The starting design is a nanobody of 114 residues, modelled against a lipocalin-like domain-containing protein from a Saprospiraceae bacterium. Every structure and outcome described here is a computed prediction rather than an experimental result.

Target sequence: MRIVVLCLFVLTLVSCNRDPHVSSAMVVGAWEVVSAERNGKETETLNGAYFEFGDNGTMTSNYLGEDETSLFSVNDAMIKQVRPDQSEIDFKVEKMIPDTMILATSIQTIPFRFVMRKINSEHEAN

Starting design: DVQLQESGGGLVQAGGSLRLSCAASGSIFDSVLTGWWRQAPGKEREFVARINKGGSKLLADSVKGRFTISIDSAENTLALQMNRLKPEDTAVYYCFAAGRSTYWGQGTQVTVSS

Structure prediction before any mutation:
């Protein structure tokens, strides 16, 4: 017990227990996919994709091919999507800074990675 | 309910130019992204270009430096200026608008002869 707990606390305490700090307030807004990988390989098929996360716990996106409004929640650097058919998709937030979010997920066993930039209606209002 | 209608397609010689327009029945600014995809015979639909509501643009590598995307807010239209056209640009070009819903136009044929 002490060796396992100590190793986890000494080597990976923050990493094991916490991913990057991600709040729902940081996620809320509109995001455009600026690059993507499918199965580890760059693809342009997602260059028309967007994600819109509302402060009411809903999200809208076309990343699966058509627009869909679903529910989302943010916990421990994970964004969980709950689709209208009750299926769930988990996105690991690999990076979160004010204007950039990187998400990783698996869709039908195929890994995807999205590099997303926050969409501003006005150029960088101060 | 938004309807999109493309225009400006046609036949052009290699090296020539065309300007595609996409008119929307609703405000084009209600969309998060607006842009163009194309489909050549026997091929999958291919991304061409898009612009977000803040004016930021993304173009496919195959068209960078040749194509320009823009929005005319006064005319409520999306435009694709296509310069230095090549035979491989031959396709049906579709306008799209993505946001709360995604809408597609009916497509306009662009044919580039050698």
């Amino acid at each position: 017990m002490r060796i396992v707990v100590l190793c986890l606390f000494v080597l990976t305490l923050v990493s094991c227990n916490r991913d990057p700090h991600v709040s729902s307030a940081m996620v809320v807004g509109a995001w455009e996919v600026v690059s993507a990988e499918r199965n580890g390989k760059e693809t342009e098929t997602l260059n028309g994709a967007y994600f819109e996360f509302g402060d009411n716990g809903t999200m809208t996106s076309n990343y699966l091919g058509e627009d869909e409004t679903s529910l989302f929640s943010v916990n421990d650097a994970m964004i969980k999507q709950v689709r209208p058919d009750q299926s769930e998709i988990d996105f690991k937030v690999e990076k979160m800074i004010p204007d950039t979010m990187i998400l990783a997920t698996s869709i039908q066993t195929i890994p995807f990675r999205f590099v997303m930039r926050k969409i501003n209606s006005e150029h960088e209002a101060n | 309910d938004v309807q999109l209608q493309e225009s400006g397609g046609g036949l052009v010689q290699a090296g020539g130019s065309l300007r595609l327009s996409c008119a929307a029945s609703g405000s084009i600014f209600d969309s998060v992204l607006t842009g163009w995809w194309r489909q050549a015979p026997g091929k999958e639909r291919e991304f061409v270009a898009r612009i977000n509501k803040g004016g930021s643009k993304l173009l496919a590598d195959s068209v960078k430096g040749r194509f320009t995307i823009s929005i005319d807010s006064a005319e409520n239209t999306l435009a694709l200026q296509m310069n230095r056209l090549k035979p491989e640009d031959t396709a049906v070009y579709y306008c799209f608008a993505a946001g709360r819903s995604t809408y597609w136009g009916q497509g306009t044929q662009v044919t580039v002869s050698s």

Residues are numbered sequentially along each chain, not by an antibody scheme. The binder's CDR1 lies against the target's G48, A49 and Y50, while CDR3 reaches the target's Y50 and D67. CDR2 supplies a salt bridge, from the binder's R50 to the target's E32, and also meets the target's R117, I119 and H123. The framework contributes too, with the binder's W37 and F47 resting on the target's T45 and N47, respectively.

Each trial alters the running best, initially the starting design, and its changes are kept only if the variant improves on it.

## Trial 1: K53S and G99R

The K53S/G99R variant is predicted to bind far worse than the running best. In the binder, K53 of CDR2 lies against the target's I119, and G99 of CDR3 makes a backbone hydrogen bond to the target's Y50. Serine shortens the first side chain, while arginine adds bulk where there was none. Either could matter, and the variant has no reliable pose to distinguish them.

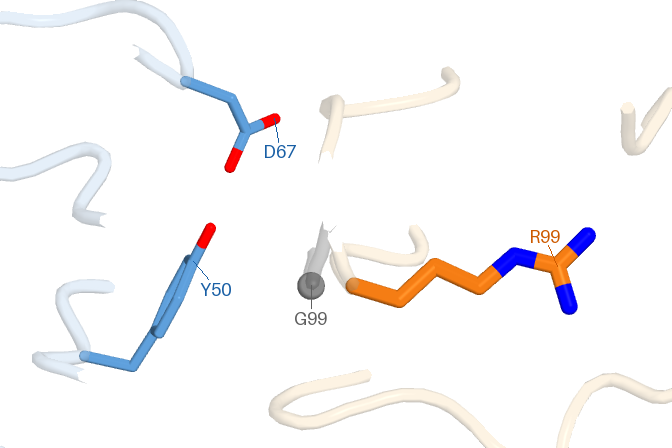
G99R overlaid on the earlier pose near the target's Y50 and D67, with the old residue gray, the new one orange and target residues blue. These views use one predicted model apiece and draw its polar contacts as dashes; a bond that most other predictions lack is treated as absent in the text.

## Trial 2: L33M and R100M

Together, L33M and R100M greatly decrease predicted affinity. The binder's L33, in CDR1, covers the target's G48, A49 and Y50, whereas R100, in CDR3, only grazes the target. Methionine is hydrophobic but unbranched and may fill the leucine site less well, although no dependable complex emerges to show this.

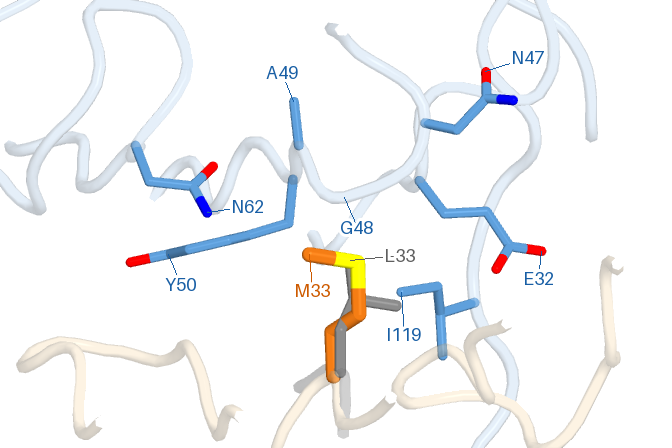
L33M overlaid on the earlier pose near the target's G48, A49 and Y50.

## Trial 3: V32Y, S56N and G99R

With V32Y, S56N and G99R, computed affinity is much lower, and the binder's placement becomes uncertain. Its V32 originally rests on the target's Y50, and its S56 hydrogen-bonds to the target's R117. Tyrosine and arginine both add large side chains near that same target ring, so crowding is a plausible cause.

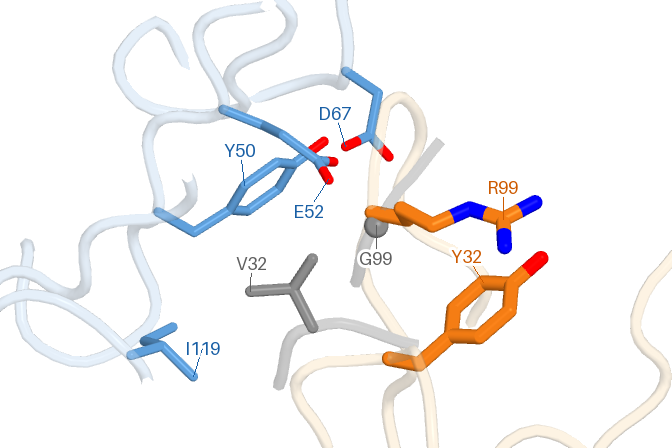
G99R and V32Y overlaid on the earlier pose near the target's Y50, E52 and D67.

## Trial 4: R50Y and T102S

The R50Y/T102S variant is modelled as a far weaker binder, with no trustworthy pose. Besides its salt bridge, the binder's R50 hydrogen-bonds to the target backbone at V33 and N47. Tyrosine lacks the positive charge that suits this cluster of oxygen atoms. Serine keeps the hydroxyl with which the binder's T102 can bond to the target's D67, making R50Y the likelier cause.

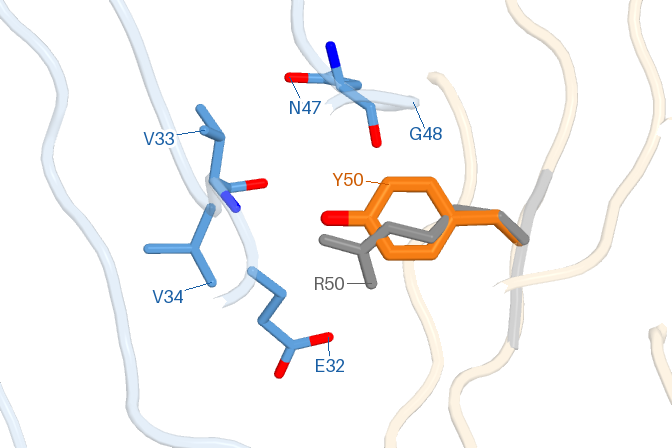
R50Y overlaid on the earlier pose near the target's E32, V33 and N47.

## Trial 5: N52P and S101R

Introducing N52P and S101R sharply reduces expected affinity. The binder's N52 hydrogen-bonds to the target's E32 and lies against its I119. Proline cannot donate that bond and also constrains the CDR2 backbone. Arginine at binder position 101 might complement the target's nearby D67, but the variant cannot be placed with confidence.

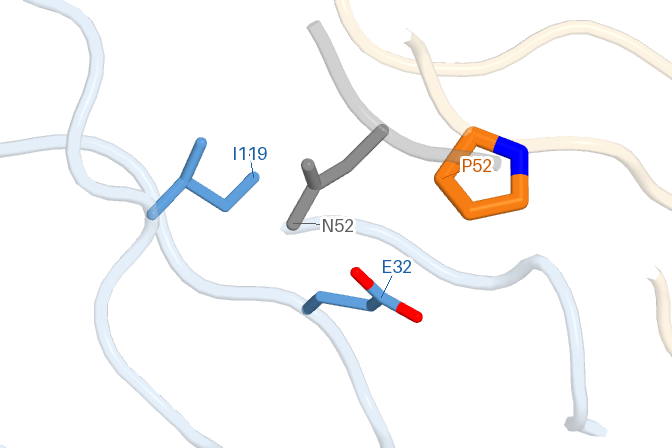
N52P with the target's E32 and I119.

## Trial 6: L33I, G99R and S101G

Predicted affinity is far lower with L33I, G99R and S101G. Isoleucine moves the branch point of a side chain covering the target's G48 to Y50, and glycine removes a serine that only brushes the target's D67. No clear pose results. Suspicion falls on G99R, which is shared with trials 1 and 3.

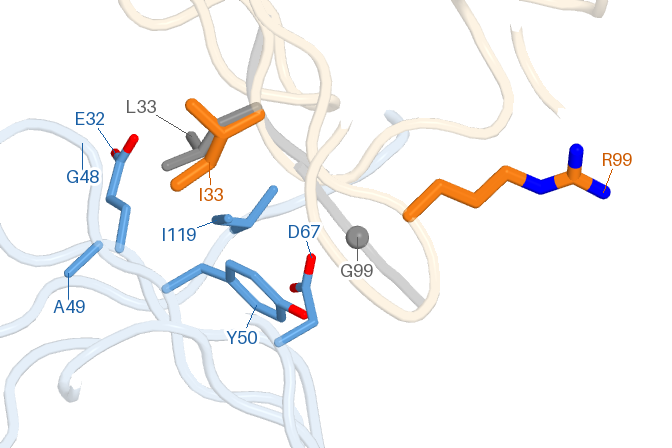
L33I and G99R overlaid on the earlier pose near the target's G48, Y50 and D67.

## Trial 7: F96V and G99Q

The F96V/G99Q variant is expected to bind much more weakly and finds no convincing pose. Valine removes a CDR3 ring that lightly touches the target's G48. Glutamine is uncharged, so if binder position 99 is responsible, the difficulty may be side-chain bulk or the loss of glycine's backbone freedom.

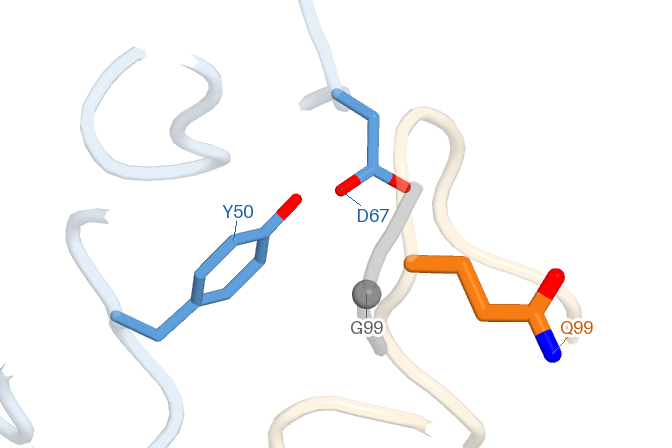
G99Q overlaid on the earlier pose near the target's Y50 and D67.

## Trial 8: L33I, G54L and G99R

Combining L33I, G54L and G99R greatly decreases modelled affinity, leaving the binding geometry unresolved. The binder's G54, in CDR2, makes a backbone hydrogen bond to the target's H123. Two glycines with bonded backbones are thus replaced at once, which could distort both loops.

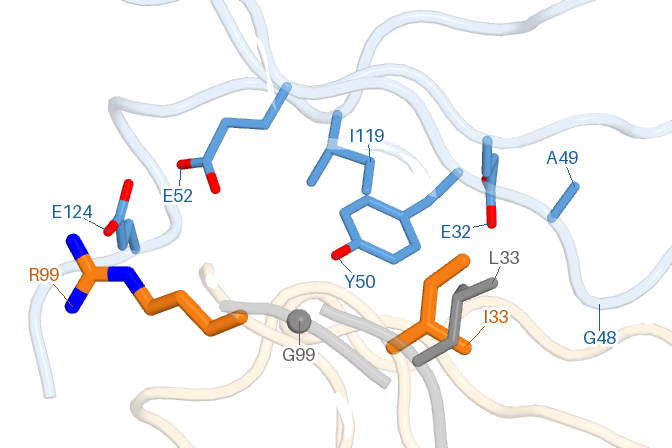
L33I and G99R with the target's E32, G48, A49 and Y50.

## Trial 9: A98D and R100H

With A98D and R100H, predicted affinity is far below that of the running best, and no firm pose is found. The binder's A98 sets its methyl group against the target's Y50. Aspartate would put a charge in this nonpolar contact, probably a greater disturbance than histidine at the peripheral position 100.

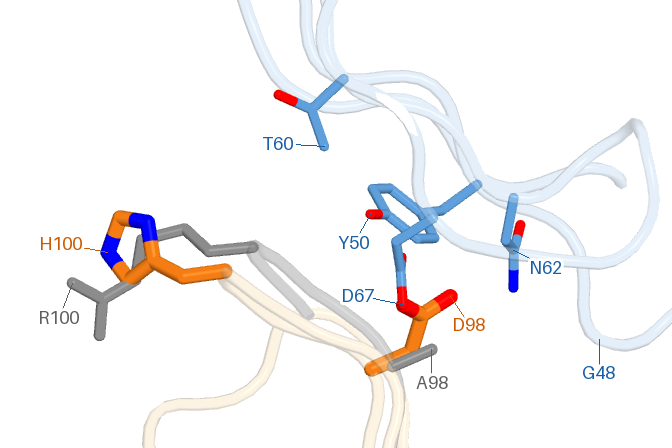
A98D and R100H overlaid on the earlier pose near the target's Y50, N62 and D67.

## Trial 10: R50K and S56D

The R50K/S56D variant is predicted to bind far better and becomes the running best. The binder's K50 retains the salt bridge to the target's E32 and the backbone bonds to its V33 and N47, and now also lies against N47. The binder's D56 rests against the target's R117 in place of the former hydrogen bond. That opposite charge may help, although the target's acidic E32 is also close.

Elsewhere, the binder's V32 gains the target's E52 and I119, and its L58 gains the target's V34, while its L33 loosens from the target's G48 and Y50. The benefit may lie in this resettling, and neither change can be credited alone.

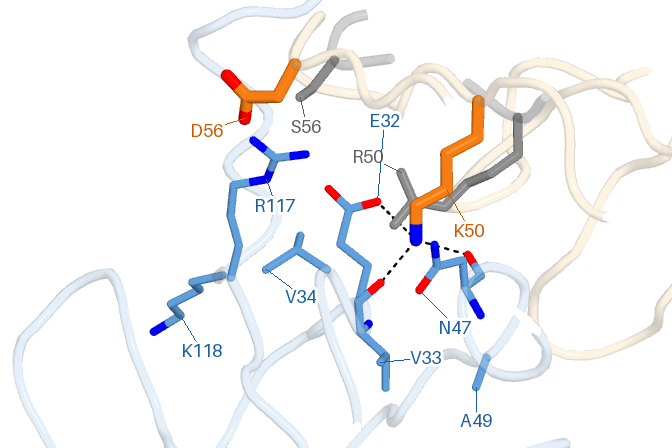
R50K and S56D with the target's E32, V33, N47 and R117.

## Trial 11: A98Q and R100G

The pair A98Q and R100G strongly decreases computed affinity and yields no reliable complex. Glycine removes a binder arginine that only skims the target. Glutamine, like aspartate earlier, puts a larger, polar group against the target's Y50, suggesting that binder position 98 needs a small side chain.

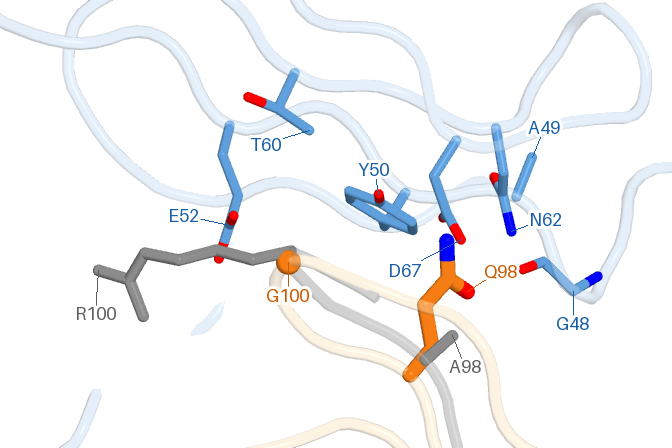
A98Q and R100G overlaid on the earlier pose near the target's Y50, E52 and D67.

## Trial 12: K57I and S101G

Expected affinity is lower with K57I and S101G. The binder's G101 gains a backbone hydrogen bond to the target's D67, but its I57 loses the one that K57 makes to the target's R117. Contacts with the target's E44, N47 and E52 also disappear. Isoleucine, branched close to the backbone, may shift CDR2 enough to outweigh the new bond.

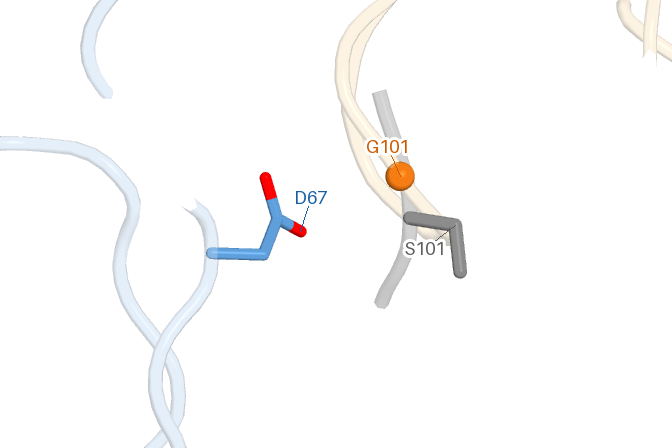
S101G with the target's D67.

## Trial 13: V32L and S101G

The V32L/S101G variant is modelled as a better binder, and both changes are carried forward. The longer leucine stays on the target's Y50 and reaches its A30, giving up close contact with its E52 and I119. The binder's R100 now forms a salt bridge with the target's E52, although G99 loses its backbone bond. G101 only grazes the target's D67, so leucine's fit to a nonpolar patch is a plausible, though unproven, source of the gain.

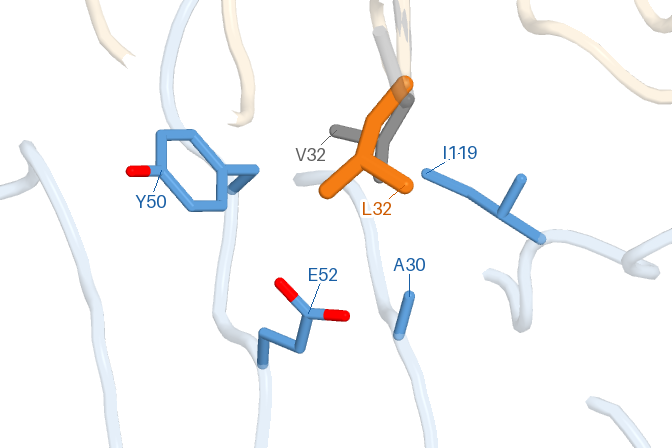
V32L with the target's A30, Y50, E52 and I119.

## Trial 14: D56N, K57I and L58K

Making D56N, K57I and L58K greatly decreases predicted affinity. The pose shifts, binder positions 56 and 57 lose their hold on the target's R117, and the salt bridge to the target's E52 breaks. The binder's K58 hydrogen-bonds to the backbone of the target's V34, apparently a poor exchange for leucine's packing against the target's V34 and N47.

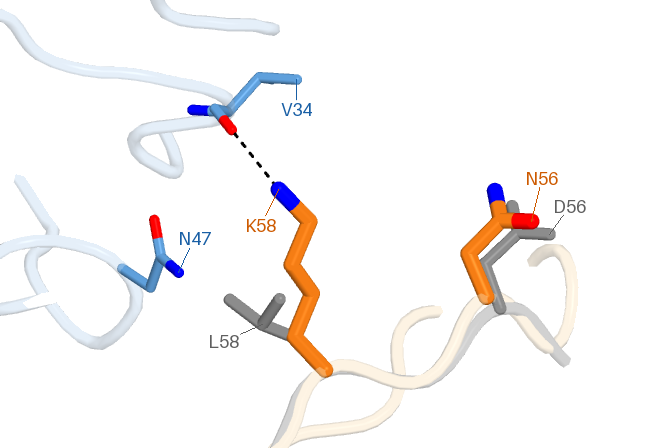
L58K and D56N near the target's V34 and N47, with the old binder overlaid on the new pose.

## Trial 15: L32V, D56Q and A98W

With L32V, D56Q and A98W, modelled affinity is much lower and the pose is indeterminate. Valine shortens the side chain reaching the target's A30, and glutamine removes the charge beside its R117. Since valine served in earlier designs, a stronger suspect is tryptophan, which probably cannot fit where alanine meets the target's Y50.

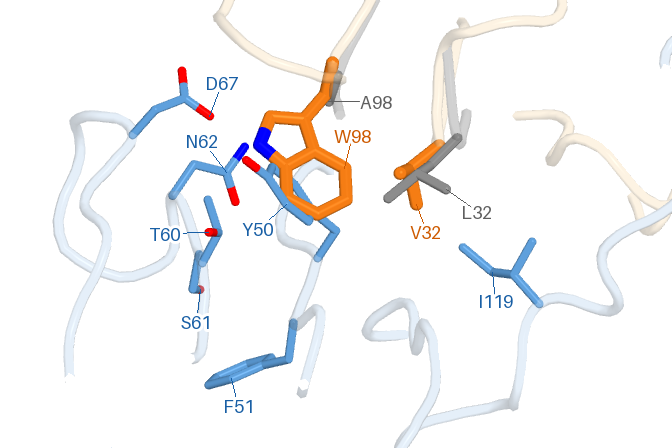
A98W and L32V overlaid on the earlier pose near the target's Y50, N62 and I119.

## Trial 16: L33A and F96L

The L33A/F96L variant is computed to bind far worse, without a credible pose. In the running best, the binder's F96 lies against the target's G48, while its L33 makes only light contacts nearby. Shrinking both hydrophobic side chains may leave a gap over this part of the target.

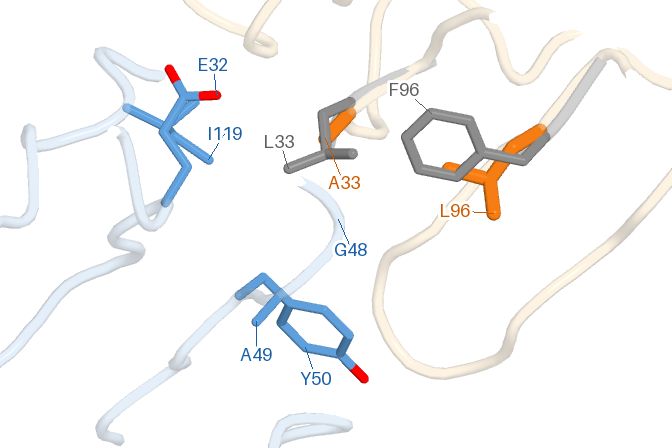
L33A and F96L overlaid on the earlier pose near the target's G48, A49 and Y50.

## Trial 17: G99M and R100W

Together, G99M and R100W sharply decrease expected affinity. Neither new side chain holds a lasting contact, so the light touch on the target's Y50 and the salt bridge to its E52 are gone. Hydrophobic bulk in this part of CDR3 seems to find nothing to rest on.

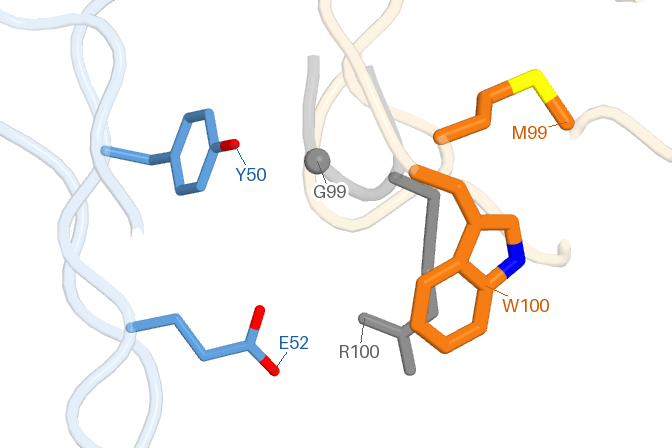
R100W and G99M with the target's Y50 and E52.

## Trial 18: S31F, L33I and R100G

Predicted affinity is higher with S31F, L33I and R100G, and all three are kept. The binder's I33 packs against the target's E32 and Y50, which leucine only brushed. Its G100 gives up the salt bridge, and its F31, like the serine before it, has no stable contact. The binder's D61 also no longer lies close to the target's like-charged E44.

Firmer packing and less repulsion may explain the gain, but no change is isolated. L33I and R100G both appeared in much weaker variants, which strengthens the suspicion that their partners were responsible there.

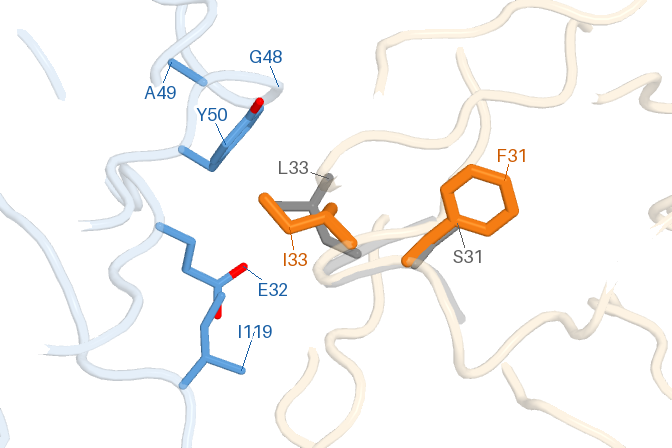
L33I and S31F with the target's E32, G48, A49 and Y50.

## The final design

The variant from trial 18 is the overall best. It carries S31F, V32L, L33I, R50K, S56D, R100G and S101G, has a confidently modelled interface, and is predicted to bind far better than the starting design.

Final sequence: DVQLQESGGGLVQAGGSLRLSCAASGSIFDFLITGWWRQAPGKEREFVAKINKGGDKLLADSVKGRFTISIDSAENTLALQMNRLKPEDTAVYYCFAAGGGTYWGQGTQVTVSS

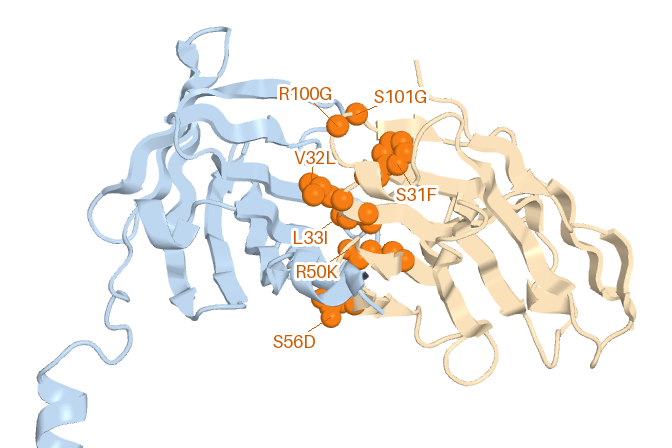
The whole final complex, with the target pale blue, the binder pale orange and the side chains that differ from the start as orange spheres.

## What the target wants

The predictions favor a close nonpolar fit around the target's Y50, with leucine at binder position 32, isoleucine at 33 and a small alanine at 98. At the target's E32, they favor a positive side chain at binder position 50, lysine in the best design, and a hydrogen-bond donor, asparagine, at 52.

Around these sites, the binder's D56 meets the target's R117, and its T102 hydrogen-bonds to the target's N62 and D67. The binder's W37, F47, L58 and F96 provide hydrophobic cover over the target's V34 and the loop from E44 to G48.

The predictions disfavor replacing the binder's G99, enlarging A98, shrinking F96, removing the charge at 50, or placing proline at 52 or isoleucine at 57. A salt bridge from binder position 100 appears dispensable. Because every trial combines changes, each preference remains an inference.